# Antibody side-chain choices against a carboxypeptidase regulatory-like domain

How does an antibody grip a surface where greasy side chains, charged groups and exposed backbone lie side by side? It has to cover the nonpolar patches without burying polar groups that are left with no partner. That is the problem posed by this site, a set of strands and loops on a carboxypeptidase regulatory-like domain-containing protein from Pirellulaceae. Every structure and binding effect here comes from computation, not measurement.

Target sequence: MKSWTMGIIGVLALTALAGCNSNASVTGMVTAGGETVDGGSIVFRPLAEGVKPAIGKINADGGYSLVTAGNGGVQPGEYQVMYMPPDQKEDEAGRALGPPVKWRKFRAPSSPVSVDSGENDIPITLEKT

Starting antibody Fv: VH: EVQLVQSGAEVKKPGASVKVSCKASGYIFTNYMIHWVRQAPGQGLEWIGGILPKDGSAFYRRKFQGRVTMTADTSTSTVYMELSSLRSEDTAVYYCARVYAIDAYFPYWGQGTLVTVSS VL: DVQVTQSPSSLSASVGDRVTITCRSSESVSTGGFSDELSWYLHKPGKAPQLLIYEASKRASGVPDRFSGSGSGTDFTLTISSLQPEDFATYYCQQDYQFPLTFGQGTKVEIK

The two are predicted to dock like this:
């Protein structure tokens, strides 16, 4: 007597509690000048209105994986990519504020990138400024 | 030095279109987004949208979507903003502005272009 | 959308006064704890806006030392340590954490 309709509704309700976390996943490798970038963070700022930025720390092998500020998945769409060097902010001229960081004179490409639903592998090649 | 020089003032009737130009110099034109910001009389600043000249990628504030088109001509280092179906509330000074890098704050601005929409 | 709200809407001050303007965002504009995406502009009639402060606290090139920015997260302050005659203007904060880019409603600074 359990209709397949009732079971589907129950499953959807359970998946709805977790569903916002899986719109898209984004991973990739970060390089600059043919070398692996082993520090800092990658920020994806969405071009769509009302969507929060996603950020991923770059690990020692150059890989990153994005999370959104609410610990959810990444919303599909168009993004600006930004590179944030470790422990430094740059002044208006692009100089490091603090100890030298190997990649402080590098920035992500200015062209937007597309994030599709599901899994995305998006390599980032930093450009010298 | 970075300079953004805009086209002159325009007077338009409701329902018409206006195309404002912004000629850039003093930097590598294709490397930086140009955004457009307007100020209606007695009002604050309002962001309209932006364009990357490198590939012509443009994005618009939702309220302007469908009425605004931004284009870039790399041979003349000029960005254009066209606003269609003009209304009286579109009367404003329109500014082009260049970002610092990829961020969306603006160290460089054009001189502004007054667009007046009146019957 | 992230709204930014300035206080006060206007003020009158004398040359040499310390002036403080606040900006509050409807949600945090901090990107991963690395930077606060808030800037300040000076705008005079008939002129283009002028960037004063970026990333909450960094002074733009050519901006006098009397201008400083502070704050983080949702609460930000522009301070003019000693108001000069050329500082009569409307001041705007702007967030670039999330599109649409939004400006505060402005603070008009008038001389007594």
């Amino acid at each position: 007597m359990k209709s397949w309709t009732m079971g589907i509704i129950g499953v959807l309700a359970l998946t709805a509690l977790a569903g916002c976390n899986s719109n898209a996943s984004v991973t990739g490798m970060v390089t600059a000048g043919g070398e692996t970038v082993d520090g800092g963070s990658i920020v994806f700022r969405p071009l769509a209105e009302g969507v929060k930025p996603a950020i991923g720390k770059i690990n020692a092998d150059g890989g990153y994986s994005l999370v959104t500020a609410g610990n959810g998945g990444v919303q599909p769409g168009e993004y600006q990519v930004m590179y944030m060097p470790p422990d430094q902010k740059e002044d208006e001229a692009g100089r490091a504020l603090g100890p030298p960081v190997k990649w402080r004179k590098f920035r992500a490409p200015s062209s937007p990138v597309s994030v599709d639903s599901g899994e995305n592998d998006i390599p980032i090649t930093l450009e010298k400024t | 030095e970075v300079q953004l020089v805009q086209s002159g003032a325009e007077v338009k009737k409701p329902g018409a279109s206006v195309k404002v130009s912004c000629k850039a110099s003093g930097y590598i034109f294709t490397n930086y987004m140009i955004h457009w910001v307007r100020q209606a009389p007695g009002q604050g600043l309002e962001w309209i949208g932006g364009i990357l000249p490198k590939d012509g990628s443009a994005f618009y504030r939702r309220k302007f979507q469908g009425r605004v088109t931004m284009t870039a001509d790399t041979s003349t280092s000029t960005v254009y903003m066209e606003l269609s179906s003009l209304r009286s509330e579109d009367t404003a000074v329109y500014y082009c502005a260049r970002v610092y890098a990829i961020d969306a704050y603006f160290p460089y601005w054009g001189q502004g272009t007054l667009v007046t929409v009146s019957s | 959308d992230v709204q930014v709200t300035q206080s006060p809407s206007s003020l009158s001050a004398s040359v040499g006064d310390r002036v403080t303007i606040t900006c509050r965002s409807s949600e945090s504009v901090s990107t991963g704890g690395f930077s606060d995406e808030l800037s300040w502009y000076l705008h005079k009639p008939g002129k283009a806006p002028q960037l004063l402060i970026y990333e909450a606290s960094k002074r733009a090139s050519g901006v006098p030392d009397r201008f400083s920015g502070s704050g983080s997260g949702t609460d930000f302050t522009l301070t003019i340590s000693s108001l000069q005659p050329e500082d009569f203007a409307t001041y705007y904060c702007q967030q670039d954490y999330q599109f649409p880019l939004t400006f505060g409603q402005g603070t008009k600074v008038e001389i007594k």

Numbering runs sequentially along each chain, without an antibody scheme. Each design is built on the running best and compared with it.

## The CDR3 loops around target Arg45

The first replacement is light-chain Asp96Asn, in CDR-L3. The aspartate holds target Arg45 through both a salt bridge and a backbone hydrogen bond. Predicted binding is essentially unchanged, so the starting design remains the running best. Asparagine gives up the salt bridge but keeps the hydrogen bond, which suggests that the charge pairing adds little.

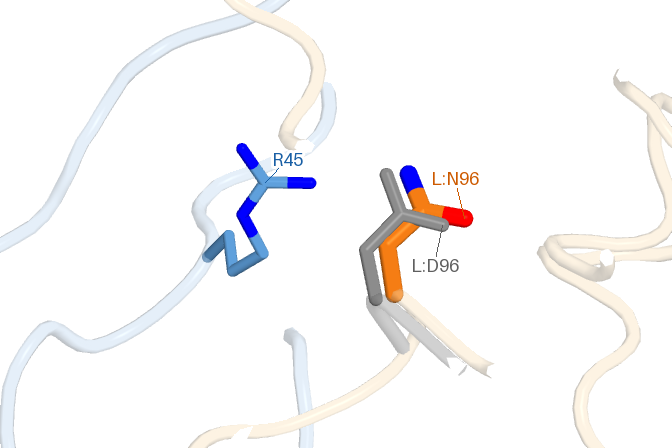
Light-chain Asp96Asn beside target Arg45, with the old side chain in gray, the new one in orange and the target in blue. Only one of the repeated predictions is pictured each time, with dashes for its possible hydrogen bonds; the text counts only contacts that most of the models share.

Heavy-chain Ile102Thr changes a CDR-H3 residue that lies against target Met82 and makes backbone hydrogen bonds to target Arg45 and Gln80. The modelled interface improves, and the replacement is carried forward.

Threonine keeps the bond to target Arg45 and trades the other contacts for a hydrogen bond to the backbone of target Val81 and packing against Ser110. Elsewhere, the backbone of heavy-chain Asn31 now bonds to target Arg107 and Ser110, and light-chain Lys58 forms a salt bridge with target Asp87. Threonine is branched like isoleucine but smaller, and its hydroxyl probably suits a spot where target backbone is available for bonding.

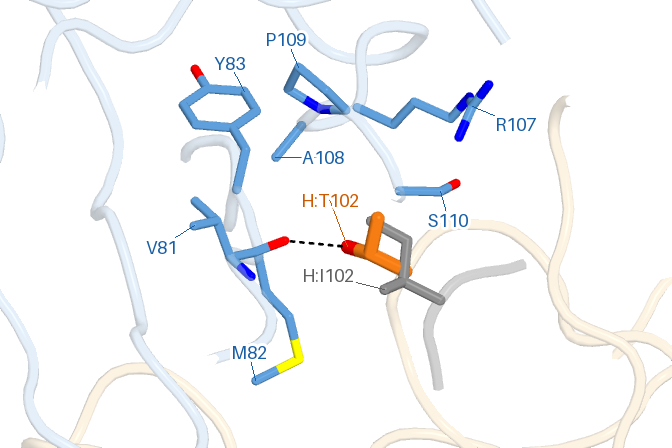
Heavy-chain Ile102Thr among target Val81, Met82, Tyr83 and the stretch from Arg107 to Ser110.

In CDR-L3, light-chain Gln98Thr replaces a glutamine that rests on target Gly50 and Val51 and hydrogen-bonds to the latter's backbone. Predicted affinity stays about level, and glutamine is retained. The shorter threonine only grazes target Val51, Lys52 and Pro53, while heavy-chain Arg62 loses its packing against target Glu49. The contacts do not explain why these losses cost so little.

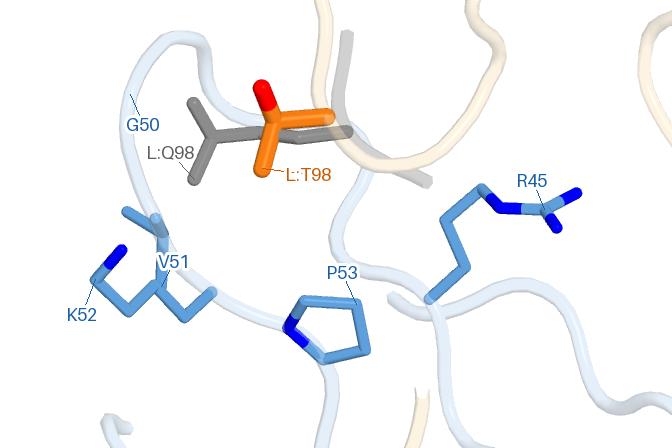
Light-chain Gln98Thr with target Arg45 and the loop from Gly50 to Pro53.

## Around target Ile55 and the Glu49 and Ser110 loops

Light-chain Gly32Ile adds a side chain in CDR-L1, where the glycine just brushes target Ile55. Predicted binding is sharply reduced, and the design is set aside. The antibody cannot be placed reliably on the target, so there are no new contacts to trust. One possibility is that a bulky, branched side chain does not fit this part of the loop.

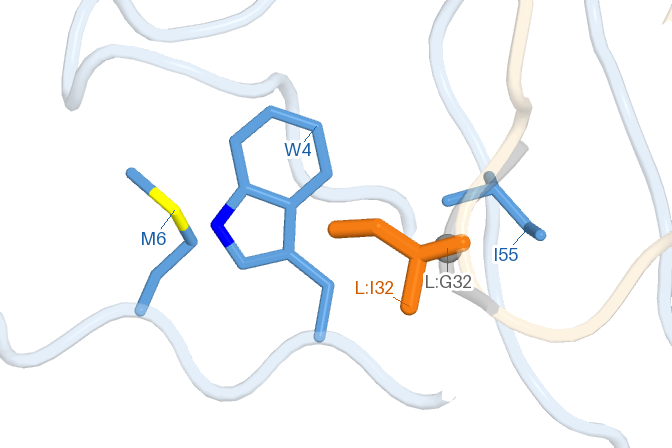
Light-chain Gly32Ile with target Trp4, Met6 and Ile55.

Light-chain Pro100Arg puts a positive charge in CDR-L3, at a proline that sits against target Glu49. The modelled interface deteriorates severely, so proline stays. A salt bridge looks plausible on paper, but no dependable complex emerges. Proline's compact ring and restricted backbone may matter more here than complementary charge.

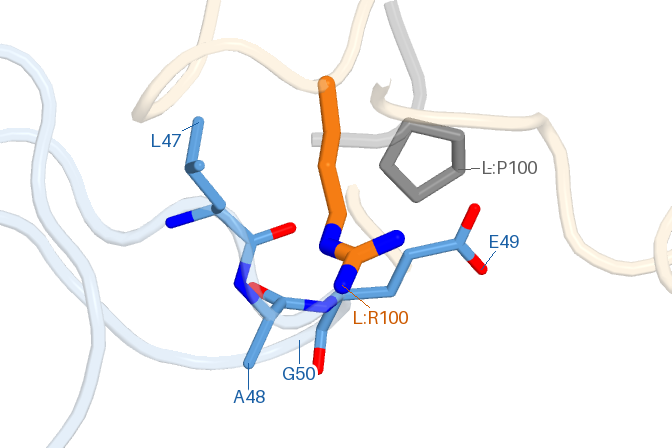
Light-chain Pro100Arg, overlaid on the running best's pose, beside target Leu47 through Gly50.

Heavy-chain Thr102Phe exchanges the CDR-H3 threonine that bonds to target Arg45 and Val81 and contacts Ser110. Predicted affinity is much lower, and threonine is kept. The binding geometry is uncertain, but a size limit would fit all three residues seen here: small, polar threonine does best, isoleucine is accommodated, and the aromatic ring is probably too large.

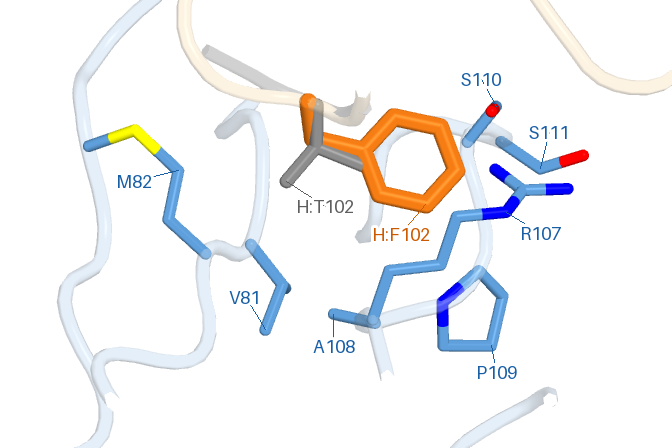
Heavy-chain Thr102Phe, overlaid on the running best's pose, near target Val81, Met82 and Arg107 through Ser111.

Light-chain Phe34His alters a CDR-L1 ring that, in the running best, lies across target Ser41, Ile55 and Lys57. The result is a large drop in predicted affinity, and the replacement is discarded. No trustworthy arrangement of the complex is available to inspect. Histidine is also a flat ring but is far more polar, so the position may need a hydrophobic side chain.

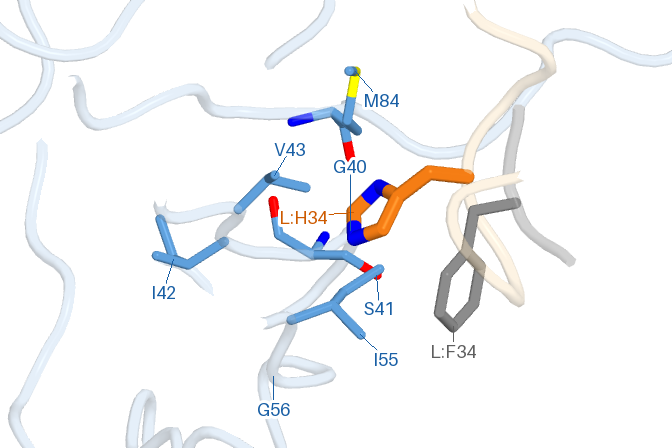
Light-chain Phe34His, overlaid on the running best's pose, with target residues including Ser41, Val43, Ile55 and Met84.

## CDR-H2 and the light-chain loops

Heavy-chain Asp55Ser removes a charge from CDR-H2, where the aspartate makes only glancing contact with target Ser111. Predicted binding is reduced, so aspartate remains.

Serine has no consistent target partner, and the salt bridge from light-chain Lys58 to target Asp87 disappears. Other contacts appear: heavy-chain Met33 meets target Gln80, heavy-chain Leu52 meets target Pro112, and light-chain Gln98 bonds to the backbone of target Gly50. These mixed shifts offer no clear explanation, although the aspartate might help shape its own loop.

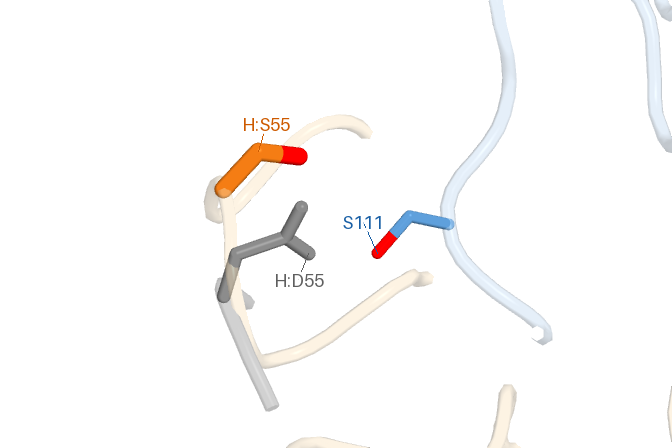
Heavy-chain Asp55Ser next to target Ser111.

Light-chain Gly32Pro returns to the CDR-L1 glycine that skims target Ile55. The modelled interface holds about steady, and the running best keeps glycine. Proline touches that isoleucine just as lightly. Light-chain Phe34 takes over contact with target Val43 from light-chain Thr31, while the heavy-chain Asn31 bond to target Arg107 and the light-chain Lys58 salt bridge are lost. Since rigid proline is tolerated, the trouble with isoleucine here is more likely its bulk or branching than lost flexibility.

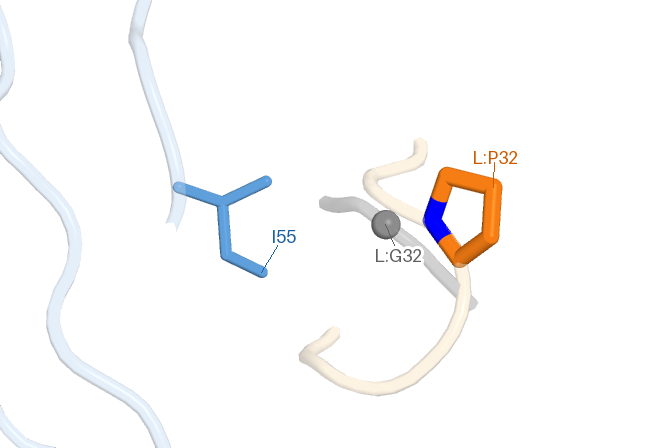
Light-chain Gly32Pro next to target Ile55.

One position earlier, light-chain Thr31Leu changes a residue that leans on target Val43 and Ile55. Predicted affinity is higher, making this design the running best. Leucine settles against target Val43 and Pro53, and light-chain Gln98 gains a hydrogen bond to the backbone of target Gly50, although the light-chain Lys58 salt bridge goes. The target side chains under the leucine are nonpolar, so a longer hydrocarbon probably covers them better than threonine and its hydroxyl can.

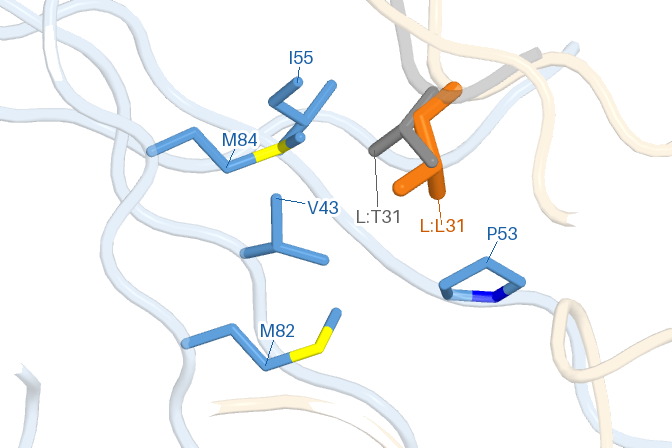
Light-chain Thr31Leu with target Val43, Pro53, Ile55, Met82 and Met84.

Light-chain Pro100Glu swaps the proline resting on target Glu49 for an acidic residue. Predicted binding is greatly reduced, and the design goes no further. The modelling yields no convincing bound structure. Repulsion between the two glutamates could contribute, but arginine also fares badly here, which points toward the loss of proline itself.

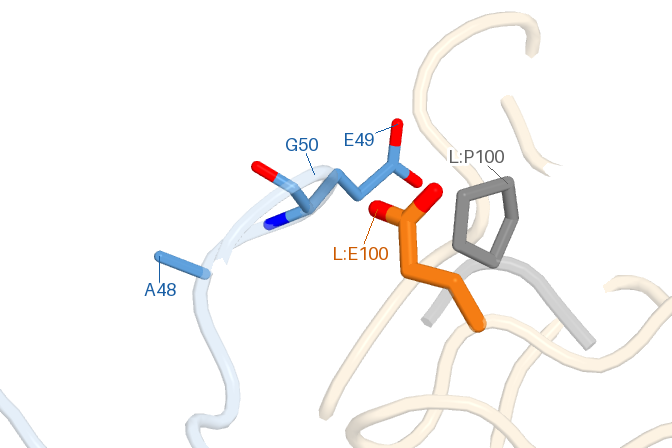
Light-chain Pro100Glu, overlaid on the running best's pose, beside target Ala48, Glu49 and Gly50.

Light-chain Pro100Leu places an uncharged side chain at the same contact with target Glu49. The modelled interface deteriorates drastically, leaving the running best as it is. Again the complex cannot be modelled with confidence. With positive, negative and nonpolar replacements all costly, the likeliest reading is that proline sets the shape of CDR-L3 or fills a space too tight for longer side chains.

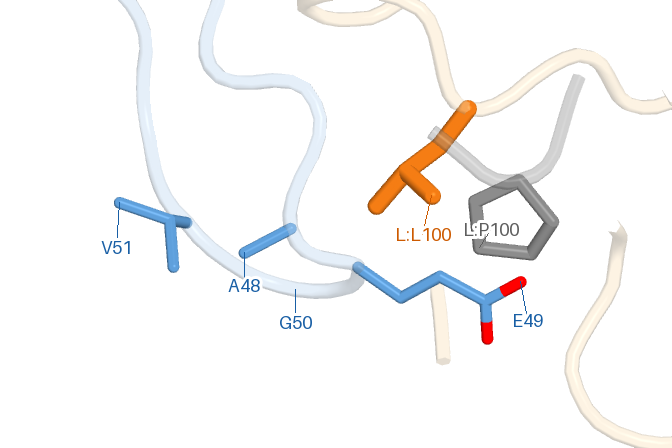
Light-chain Pro100Leu, overlaid on the running best's pose, beside target Ala48 through Val51.

## The CDR1 loops of both chains

Light-chain Phe34Ile replaces the ring that now covers target Ser41 and Ile55 with a branched aliphatic group. Predicted binding is improved, and isoleucine joins the running best. It contacts target Met84 instead, while heavy-chain Thr102 picks up its packing against target Ser110 again. Taken with the histidine result, this suggests that the position needs nonpolar character and can do without a ring.

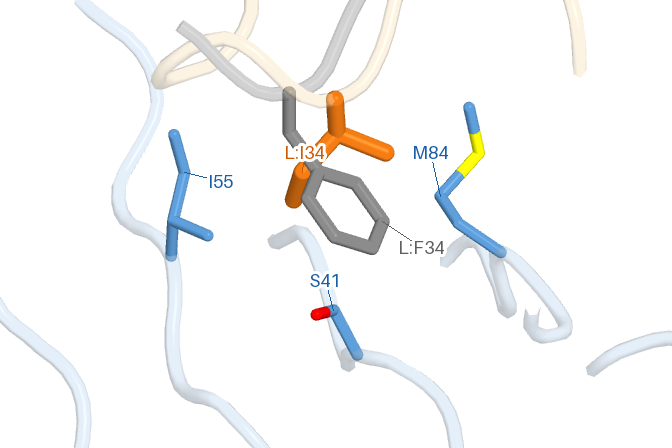
Light-chain Phe34Ile with target Ser41, Ile55 and Met84.

In CDR-H1, heavy-chain Met33Trp enlarges a residue that scarcely reaches target Gln80. The modelled interface improves, and this design becomes the running best. Tryptophan hydrogen-bonds to the backbone of target Ser110 and lies against Pro112. The indole probably helps in two ways, with its NH donating a hydrogen bond and its broad face offering the kind of surface that proline rings favor.

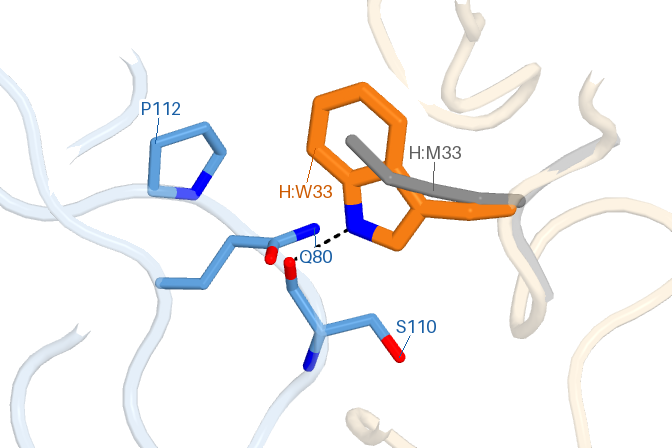
Heavy-chain Met33Trp with target Gln80, Ser110 and Pro112.

Light-chain Ile34Leu moves the branch point of the side chain that contacts target Met84. There is no appreciable change in predicted affinity, so isoleucine stays. Leucine rests on target Ser41 instead, and packing is lost between heavy-chain Tyr32 and target Arg107 and between heavy-chain Thr102 and target Ser110. The position seems to accept either aliphatic shape without depending on one particular partner.

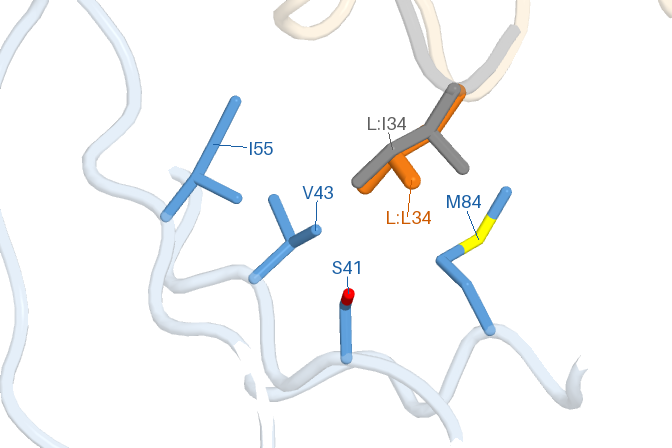
Light-chain Ile34Leu with target Ser41, Val43, Ile55 and Met84.

## The interface as a whole

The best design overall combines heavy-chain Met33Trp/Ile102Thr with light-chain Thr31Leu/Phe34Ile. Its predicted binding is greatly improved over the start, and its interface is modelled with confidence.

Its sequence: VH: EVQLVQSGAEVKKPGASVKVSCKASGYIFTNYWIHWVRQAPGQGLEWIGGILPKDGSAFYRRKFQGRVTMTADTSTSTVYMELSSLRSEDTAVYYCARVYATDAYFPYWGQGTLVTVSS VL: DVQVTQSPSSLSASVGDRVTITCRSSESVSLGGISDELSWYLHKPGKAPQLLIYEASKRASGVPDRFSGSGSGTDFTLTISSLQPEDFATYYCQQDYQFPLTFGQGTKVEIK

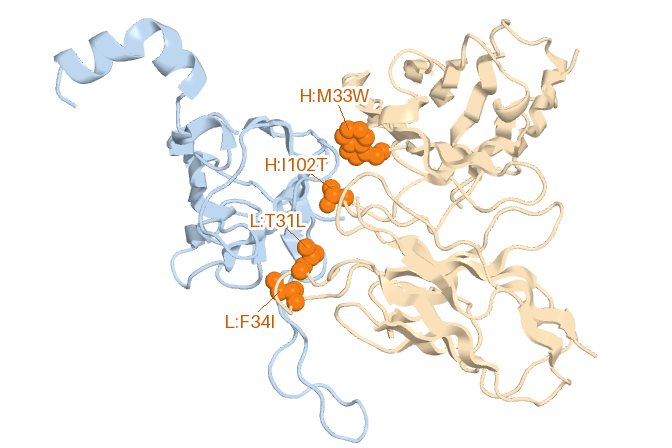
The final complex, with the target in pale blue, the antibody in pale orange and the side chains that differ from the start as orange spheres.

The predictions favor heavy-chain side chains that hydrogen-bond to the target's backbone while also packing closely. That means a small threonine at 102 for target Val81, and tryptophan at 33 for target Ser110 and Pro112. In CDR-L1 they favor aliphatic groups: leucine at 31 over target Val43, Pro53 and Ile55, and isoleucine or leucine at 34.

The target's Glu49 loop is held in the model by light-chain Phe99 and Pro100, with heavy-chain Phe59 on target Leu47. Salt bridges join heavy-chain Arg62 to target Glu49 and light-chain Glu27 to target Lys52. Of these antibody residues only the proline is varied, and the predictions strongly favor keeping it. Light-chain positions 96 and 98 each tolerate the one alternative tried.

The choices to avoid, by the same predictions, are a large ring at heavy-chain 102, serine in place of heavy-chain Asp55, a bulky branched residue at light-chain 32 and a polar ring at light-chain 34.